# Substitutions in a nanobody designed against ComFB

The starting design is a nanobody (VHH) modelled in complex with the bacterial competence protein ComFB, possibly a single domain of it. All structures and effects described here come from comparing predicted interfaces, and none was measured.

Target sequence: MAEIQMINKMESVVKSVVENYLHDHPDICSCERCTLDMIALTLNALPPRYVVTTLGEVVTSVDLQGIQSTADIMMALMRSIEIVKKKPRH

Starting nanobody: EVQLQASGGGFVQPGGSLRLSCAASGAIDSDGAMGWFRQAPGKEREFVSAISWGEDDSHYYADSVKGRFTISRDNSKNTVYLQMNSLRAEDTATYYCAWVRLNPDGYLDFYWGQGTQVTVSS

Residues are numbered sequentially along each chain, without an antibody numbering scheme. The nanobody's CDR3 runs along the target helix bearing V17, N20 and Y21, and also reaches target S61. CDR1 meets a second helix at target T70 and A71. Further along that helix, target M74 lies against binder F47, V100 and L108, and target M75 against binder Y60. All substitutions are in the binder.

## Design 1: G32K and G106Y

The predicted change in binding for G32K with G106Y is negligible, and the starting design is retained. In CDR3, the tyrosine keeps the glycine's backbone hydrogen bond to target N20, adds contacts with target V13, S16 and S61, and hydrogen bonds to the S61 backbone. However, binder L102 and N103 lose their hold on S61, which may offset the gain. CDR1 position 32 stays marginal.

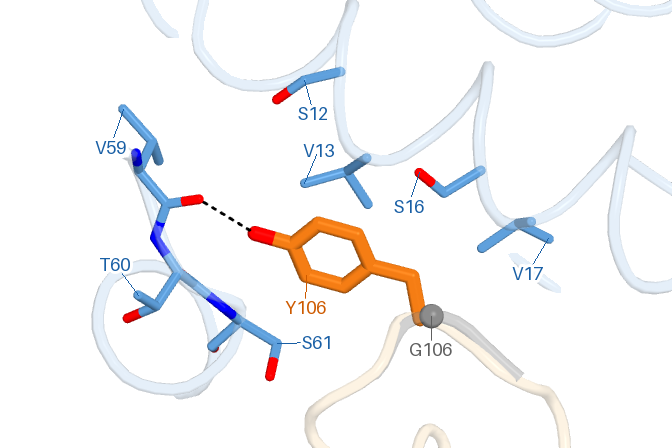
G106Y near target V13, S16 and S61, with the old side chain in gray, the new one in orange and target residues in blue. The close-ups each come from a single predicted structure, whose polar contacts are dashed; some don't hold up in repeat predictions, and the text doesn't count them.

## Design 2: A33L and R101H

A33L with R101H is expected to weaken binding greatly, so neither is kept. Binder A33 in CDR1 sits against target A71, while R101 in CDR3 only grazes target T70. The variant cannot be placed reliably on the target. Leucine may be too bulky for the alanine's site, but the two effects cannot be separated.

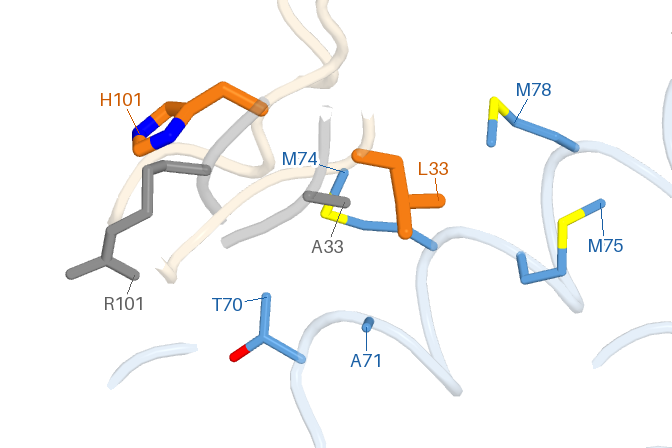
A33L and R101H with target T70, A71 and M74.

## Design 3: S58K, G106Y and Y107K

Compared with the starting design, the binder carrying S58K, G106Y and Y107K shows a predicted gain in affinity and becomes the best design so far. In CDR2, a serine that scarcely reached target D72 gives way to a lysine that forms a salt bridge with it. In CDR3, K107 preserves the tyrosine's contact with target N20 and adds a salt bridge to target D24. Y106 covers target V13 and S16, and its backbone hydrogen bonds to target V17 and N20.

Binder L102 and N103 again release target S61, and a salt bridge between binder E44 and target K85 is lost. Pairing long, positive side chains with two target aspartates plausibly outweighs these losses, although no substitution is tested alone.

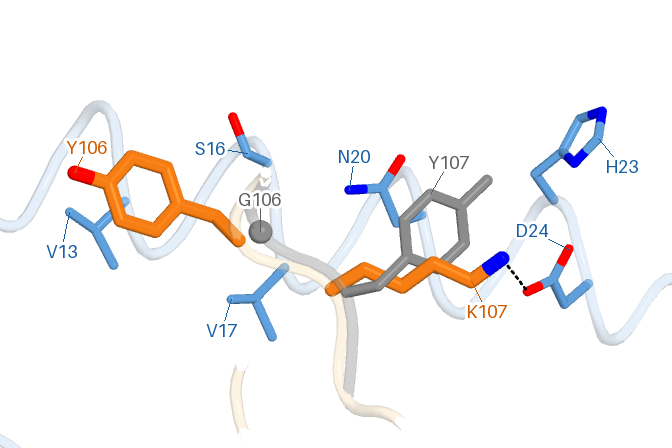
G106Y and Y107K with target V13, S16, V17, N20 and D24.

## Design 4: G32Y and L102V

The predicted effect of G32Y with L102V is a large decrease in binding, and design 3 stands. Binder L102 lightly touches target V17, T70 and I73, spanning both helices. The shorter valine settles on T70 and makes a backbone hydrogen bond to it, while Y32, like the glycine, only brushes T70. The contacts do not explain the loss.

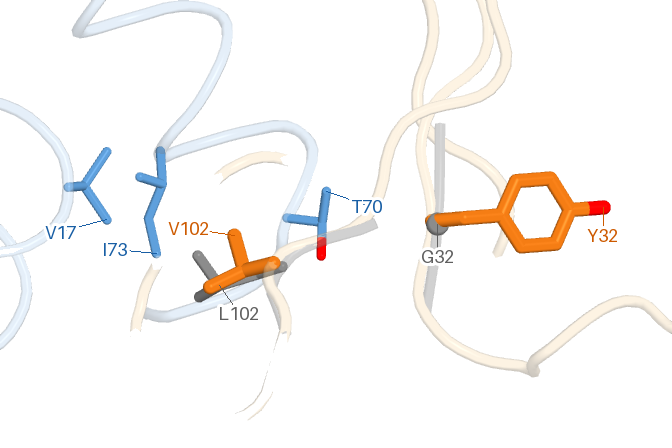
L102V and G32Y with target V17, T70 and I73.

## Design 5: G32L, K58M and K107T

G32L, K58M and K107T together are expected to weaken binding sharply and are discarded. No dependable binding pose emerges. Methionine resembles lysine in length but has no charge to offer target D72, and threonine is both short and neutral opposite target D24. Removing both salt bridges is a likelier cause than the change at peripheral position 32.

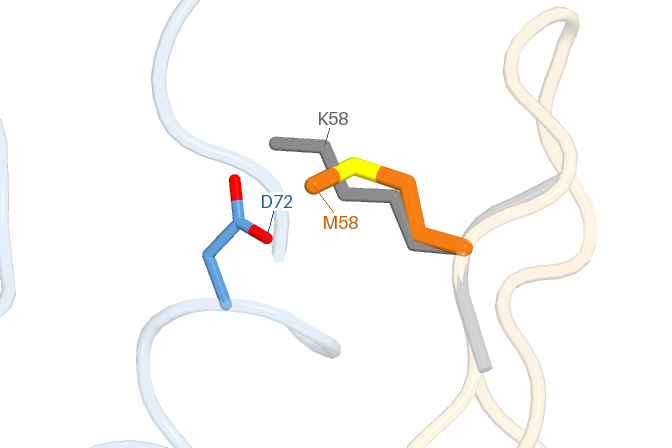
K58M beside target D72, with the variant laid onto the earlier design's pose.

## Design 6: Y106V and K107S

Relative to the best design so far, the binder carrying Y106V and K107S shows a large predicted loss of affinity and is set aside. Valine still touches target V13 and S16, but its backbone bonds to S16 instead of target V17 and N20. Serine stays against N20 without the salt bridge to target D24, and binder D105 loses its own backbone bond to N20. The loop thus appears less firmly fastened to this helix.

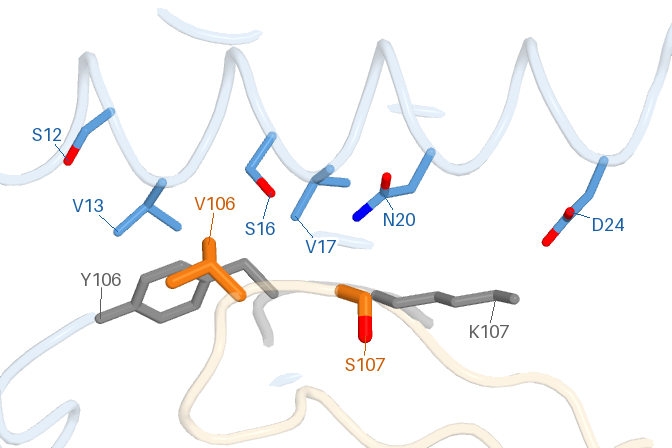
Y106V and K107S with target V13, S16, N20 and D24.

## Design 7: A33H, V100L and K107H

For A33H, V100L and K107H, the computed change in binding is a large decrease, leaving design 3 in place. H33 spreads from target A71 onto S69 and T70, while neighboring binder D31 loses its backbone bond to T70. In CDR3, L100 keeps the valine's contact with target M74 but not with T70, and binder L108 leaves target V17. H107 offers target D24 a hydrogen bond in place of a salt bridge. The larger residues at 33 and 100 may displace their neighbors.

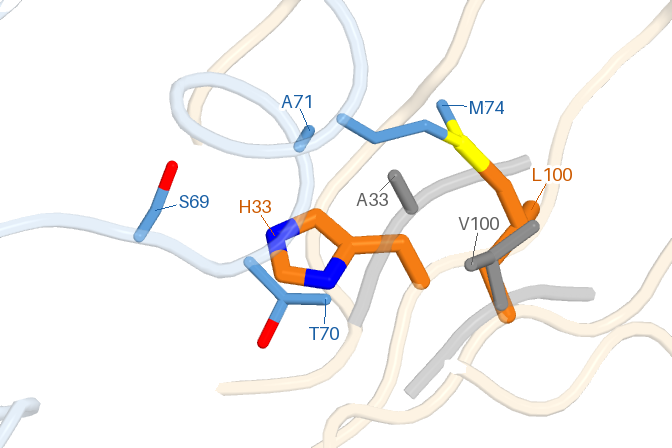
A33H and V100L with target S69, T70, A71 and M74.

## Design 8: L102N and D105E

L102N with D105E is expected to weaken binding substantially and is not carried forward. The polar asparagine remains loosely near target T70 and I73 but no longer reaches V17. E105 lacks the aspartate's backbone bond to target N20, and binder Y106 loses both its bond to N20 and its contact with target S16. Even this conservative exchange of acids, paired with L102N, appears to loosen the CDR3 backbone.

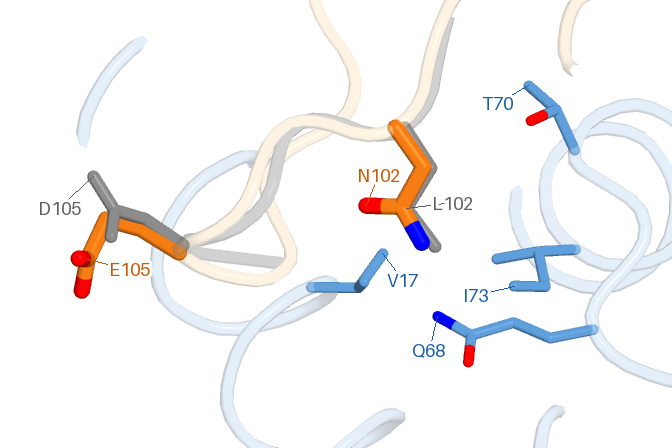
L102N and D105E with target V17, T70 and I73.

## Design 9: L102F and K107I

Against the best design so far, the binder carrying L102F and K107I shows a steep predicted drop in affinity and is rejected. Its position on the target is too uncertain for contacts to be assigned. Isoleucine cannot pair with target D24 as the lysine does, and phenylalanine puts a rigid ring where leucine sat loosely between the helices. Either could contribute.

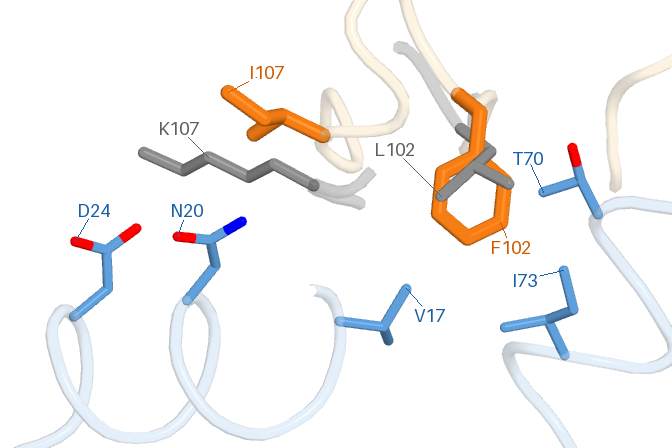
L102F and K107I near target V17, N20, D24 and I73, with the variant laid onto the earlier design's pose.

## Design 10: P104S and D105Y

The predicted change in binding for P104S with D105Y is an increase, making this the best design so far. The contacts do not account for it: neither proline nor serine at CDR3 position 104 steadily touches the target, and Y105 makes the same backbone bond to target N20 as the aspartate. Releasing the proline's constraint or removing a negative charge may suit the loop.

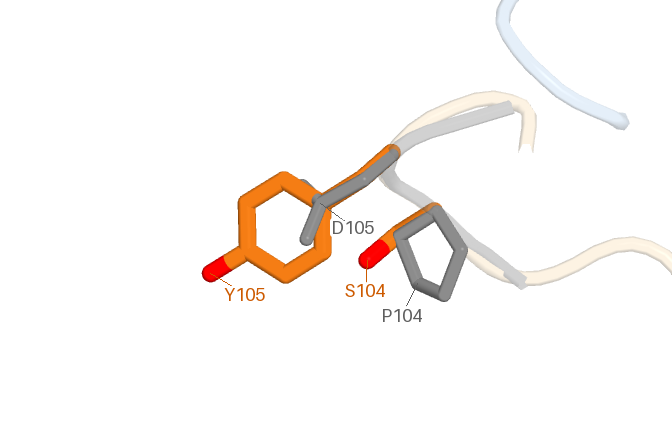
D105Y and P104S, with no target residue close enough to be drawn.

## Design 11: D31N, G32I and N103K

D31N, G32I and N103K are expected to weaken binding severely, so design 10 stands. Binder D31 anchors CDR1 through a backbone bond to target T70, whereas G32 hardly touches the target and N103 has no lasting contact. The variant yields no trustworthy pose. A disturbed CDR1 anchor is one possible, unconfirmed cause.

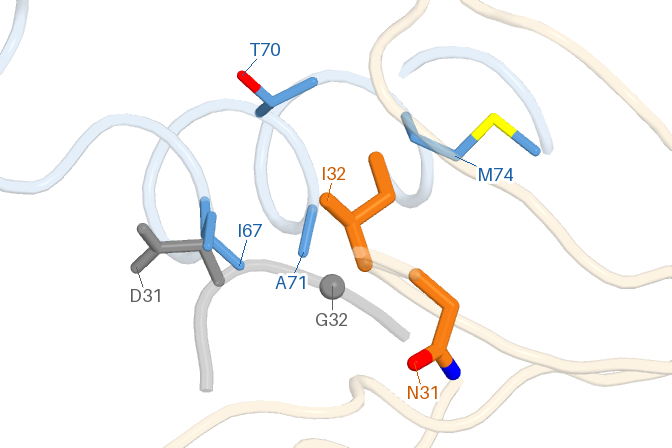
G32I and D31N with target T70, A71 and M74.

## Design 12: Y105P, Y106M and K107V

Compared with the best design so far, the binder carrying Y105P, Y106M and K107V shows a large predicted loss of affinity and is dropped. Methionine finds a broad surface on target V13, T60, S61 and L64. However, the backbone at 105 and 106 now bonds to target S16, giving up N20 and V17, and V107 touches N20 without bridging to target D24. The added nonpolar contact apparently cannot replace these polar links.

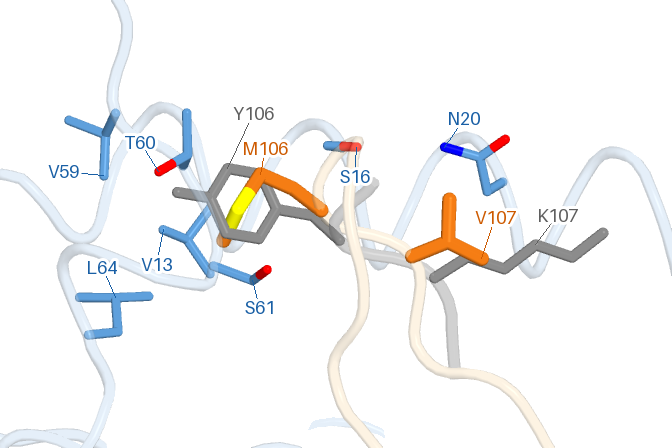
Y106M and K107V with target V13, N20, T60, S61 and L64.

## Design 13: L102F and Y106T

The computed effect of L102F with Y106T is a large decrease in binding, and neither is adopted. In design 10, the backbone of binder L102 bonds to target T70. Phenylalanine loses that bond while pressing against target V17, S61, T70 and I73. T106 retains only the contact with target S16, and neither it nor binder Y105 bonds to target N20. The ring may push the loop out of register, or the β-branched threonine may fit its backbone poorly.

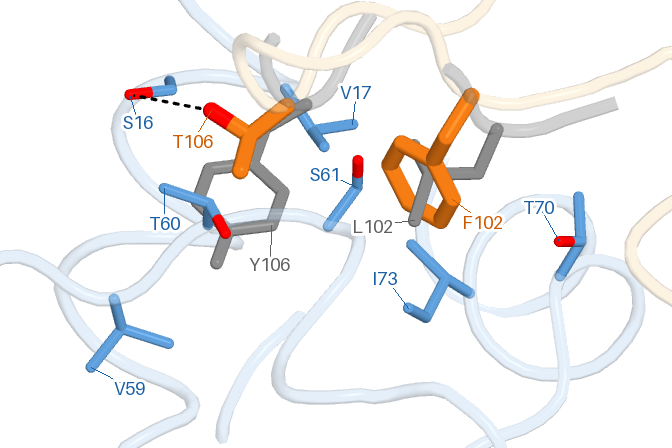
Y106T and L102F with target S16, V17, S61, T70 and I73.

## Design 14: K58G, R101M and L102D

K58G, R101M and L102D are expected to weaken binding greatly and are not kept. The complex is not modelled with confidence. Glycine removes the side chain that pairs with target D72, and aspartate brings a charge near the hydrophobic target V17 and I73. Both are plausible penalties. The role of position 101, only just within reach of target T70, is unclear.

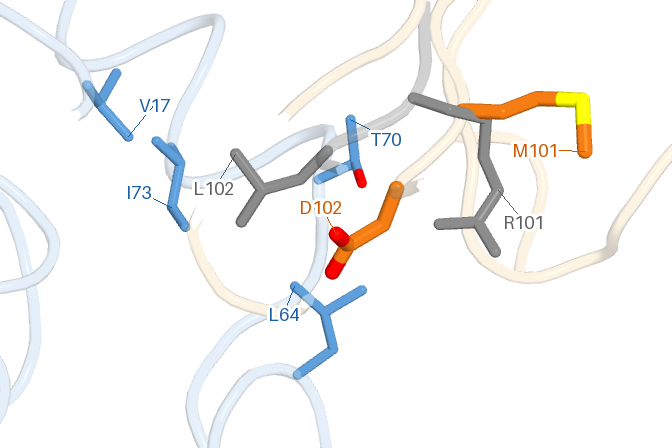
L102D and R101M near target V17, T70 and I73, with the variant laid onto the earlier design's pose.

## Design 15: G32L and Y106S

Relative to the best design so far, the binder carrying G32L and Y106S shows essentially no change in predicted affinity, and design 10 is retained. Serine gives up the contact with target S16 but keeps target V13 and both backbone bonds, to target V17 and N20. L32 merely skims target A71, and binder D31 gains a hydrogen bond to the target T70 backbone. This suggests that backbone placement at 106 matters more than an aromatic ring.

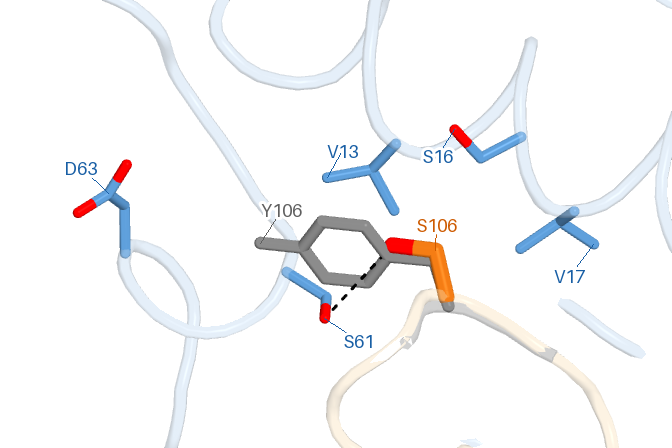
Y106S with target V13, S16 and V17.

## Design 16: G32P, R101F and K107T

The predicted change in binding for G32P, R101F and K107T is a decrease, so design 10 again stands. P32 loses the glycine's faint contact with target T70, and F101 is as peripheral as the arginine. Threonine rests against target N20 and hydrogen bonds to it, but the salt bridge to target D24 is gone. That is the clearest loss, although the proline may also alter CDR1.

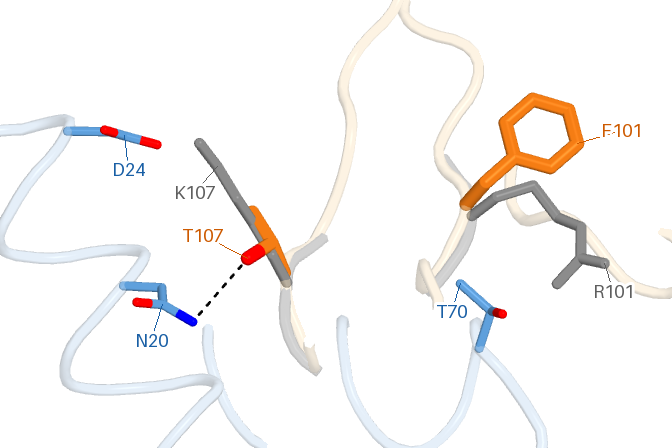
K107T and R101F with target N20, D24 and T70.

## Design 17: Y105K and Y106L

Y105K with Y106L is expected to improve binding, and this becomes the best design so far. Leucine keeps target V13 and S16 and extends to target T60 and S61. Its backbone trades the bond to target V17 for one to S16 while holding on to N20. The K105 backbone shifts from N20 to S16, and binder F47 regains contact with target M74. The arrangement resembles design 12, but here the N20 bond at 106 and the K107 salt bridge survive, which may explain the difference.

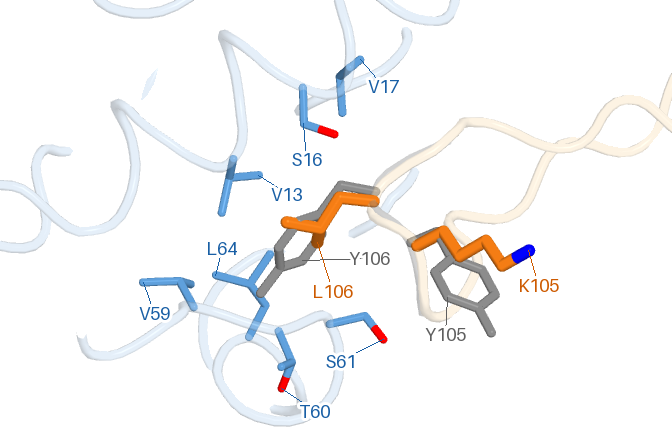
Y106L and Y105K with target V13, S16, T60 and S61.

## Design 18: H59K and F110I

Compared with the best design so far, the binder carrying H59K and F110I shows a large predicted loss of affinity and is not adopted. Binder F110 in CDR3 lies against target Y21, a contact the smaller isoleucine does not sustain. In CDR2, K59 loses the histidine's slight touch on target M75. Binder Y60 and F47 gain contacts, but A50 leaves target M74 and M75, and D31 loses its backbone bond to target T70. Without the aromatic pairing, the nanobody may shift on the target.

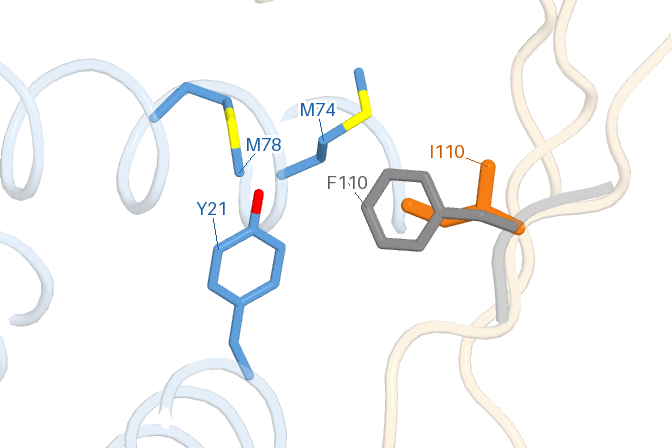
F110I with target Y21, M74 and M78.

## The final design

Design 17 is the best overall, with a confidently modelled interface and far better predicted binding than the start. Its net substitutions are S58K, P104S, D105K, G106L and Y107K.

Final nanobody: EVQLQASGGGFVQPGGSLRLSCAASGAIDSDGAMGWFRQAPGKEREFVSAISWGEDDKHYYADSVKGRFTISRDNSKNTVYLQMNSLRAEDTATYYCAWVRLNSKLKLDFYWGQGTQVTVSS

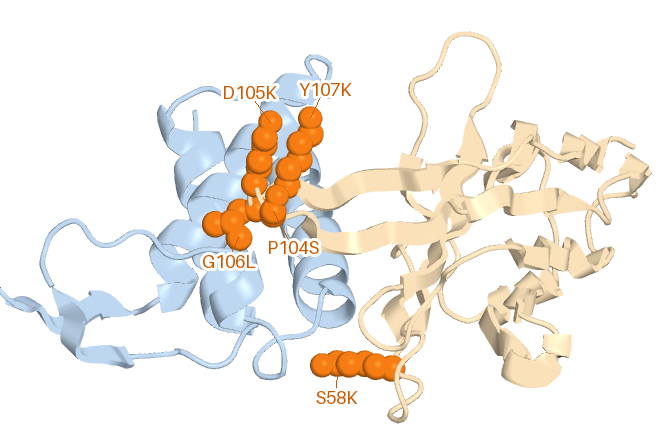
The final complex, with the target in pale blue, the binder in pale orange and side chains that differ from the start as orange spheres.

## What ComFB wants from a binder

The predictions favor a hydrophobic center flanked by complementary charges. Binder F37, F47, A50, V100 and L108 surround target M74, with Y60 on target M75 and an aromatic F110 against target Y21. Lysines at 58 and 107 pair with target D72 and D24. Every design that replaces either lysine fares worse, though always alongside other substitutions.

Backbone hydrogen bonds also appear important: binder D31 and L102 hold target T70, and positions 105 and 106 hold target S16 and N20. Leucine at 106, paired with K105, is the best combination modelled. Tyrosine and serine at 106 can also preserve the N20 bond, whereas the designs with valine, threonine or methionine lose it and fall well behind.

The predictions argue against enlarging A33 or replacing L102, R101 or F110, although none of these changes is isolated and the contacts give little reason for R101. Substitutions at 32 bring no evident benefit. Extra contacts are generally not favored when they cost the backbone anchors or either lysine salt bridge.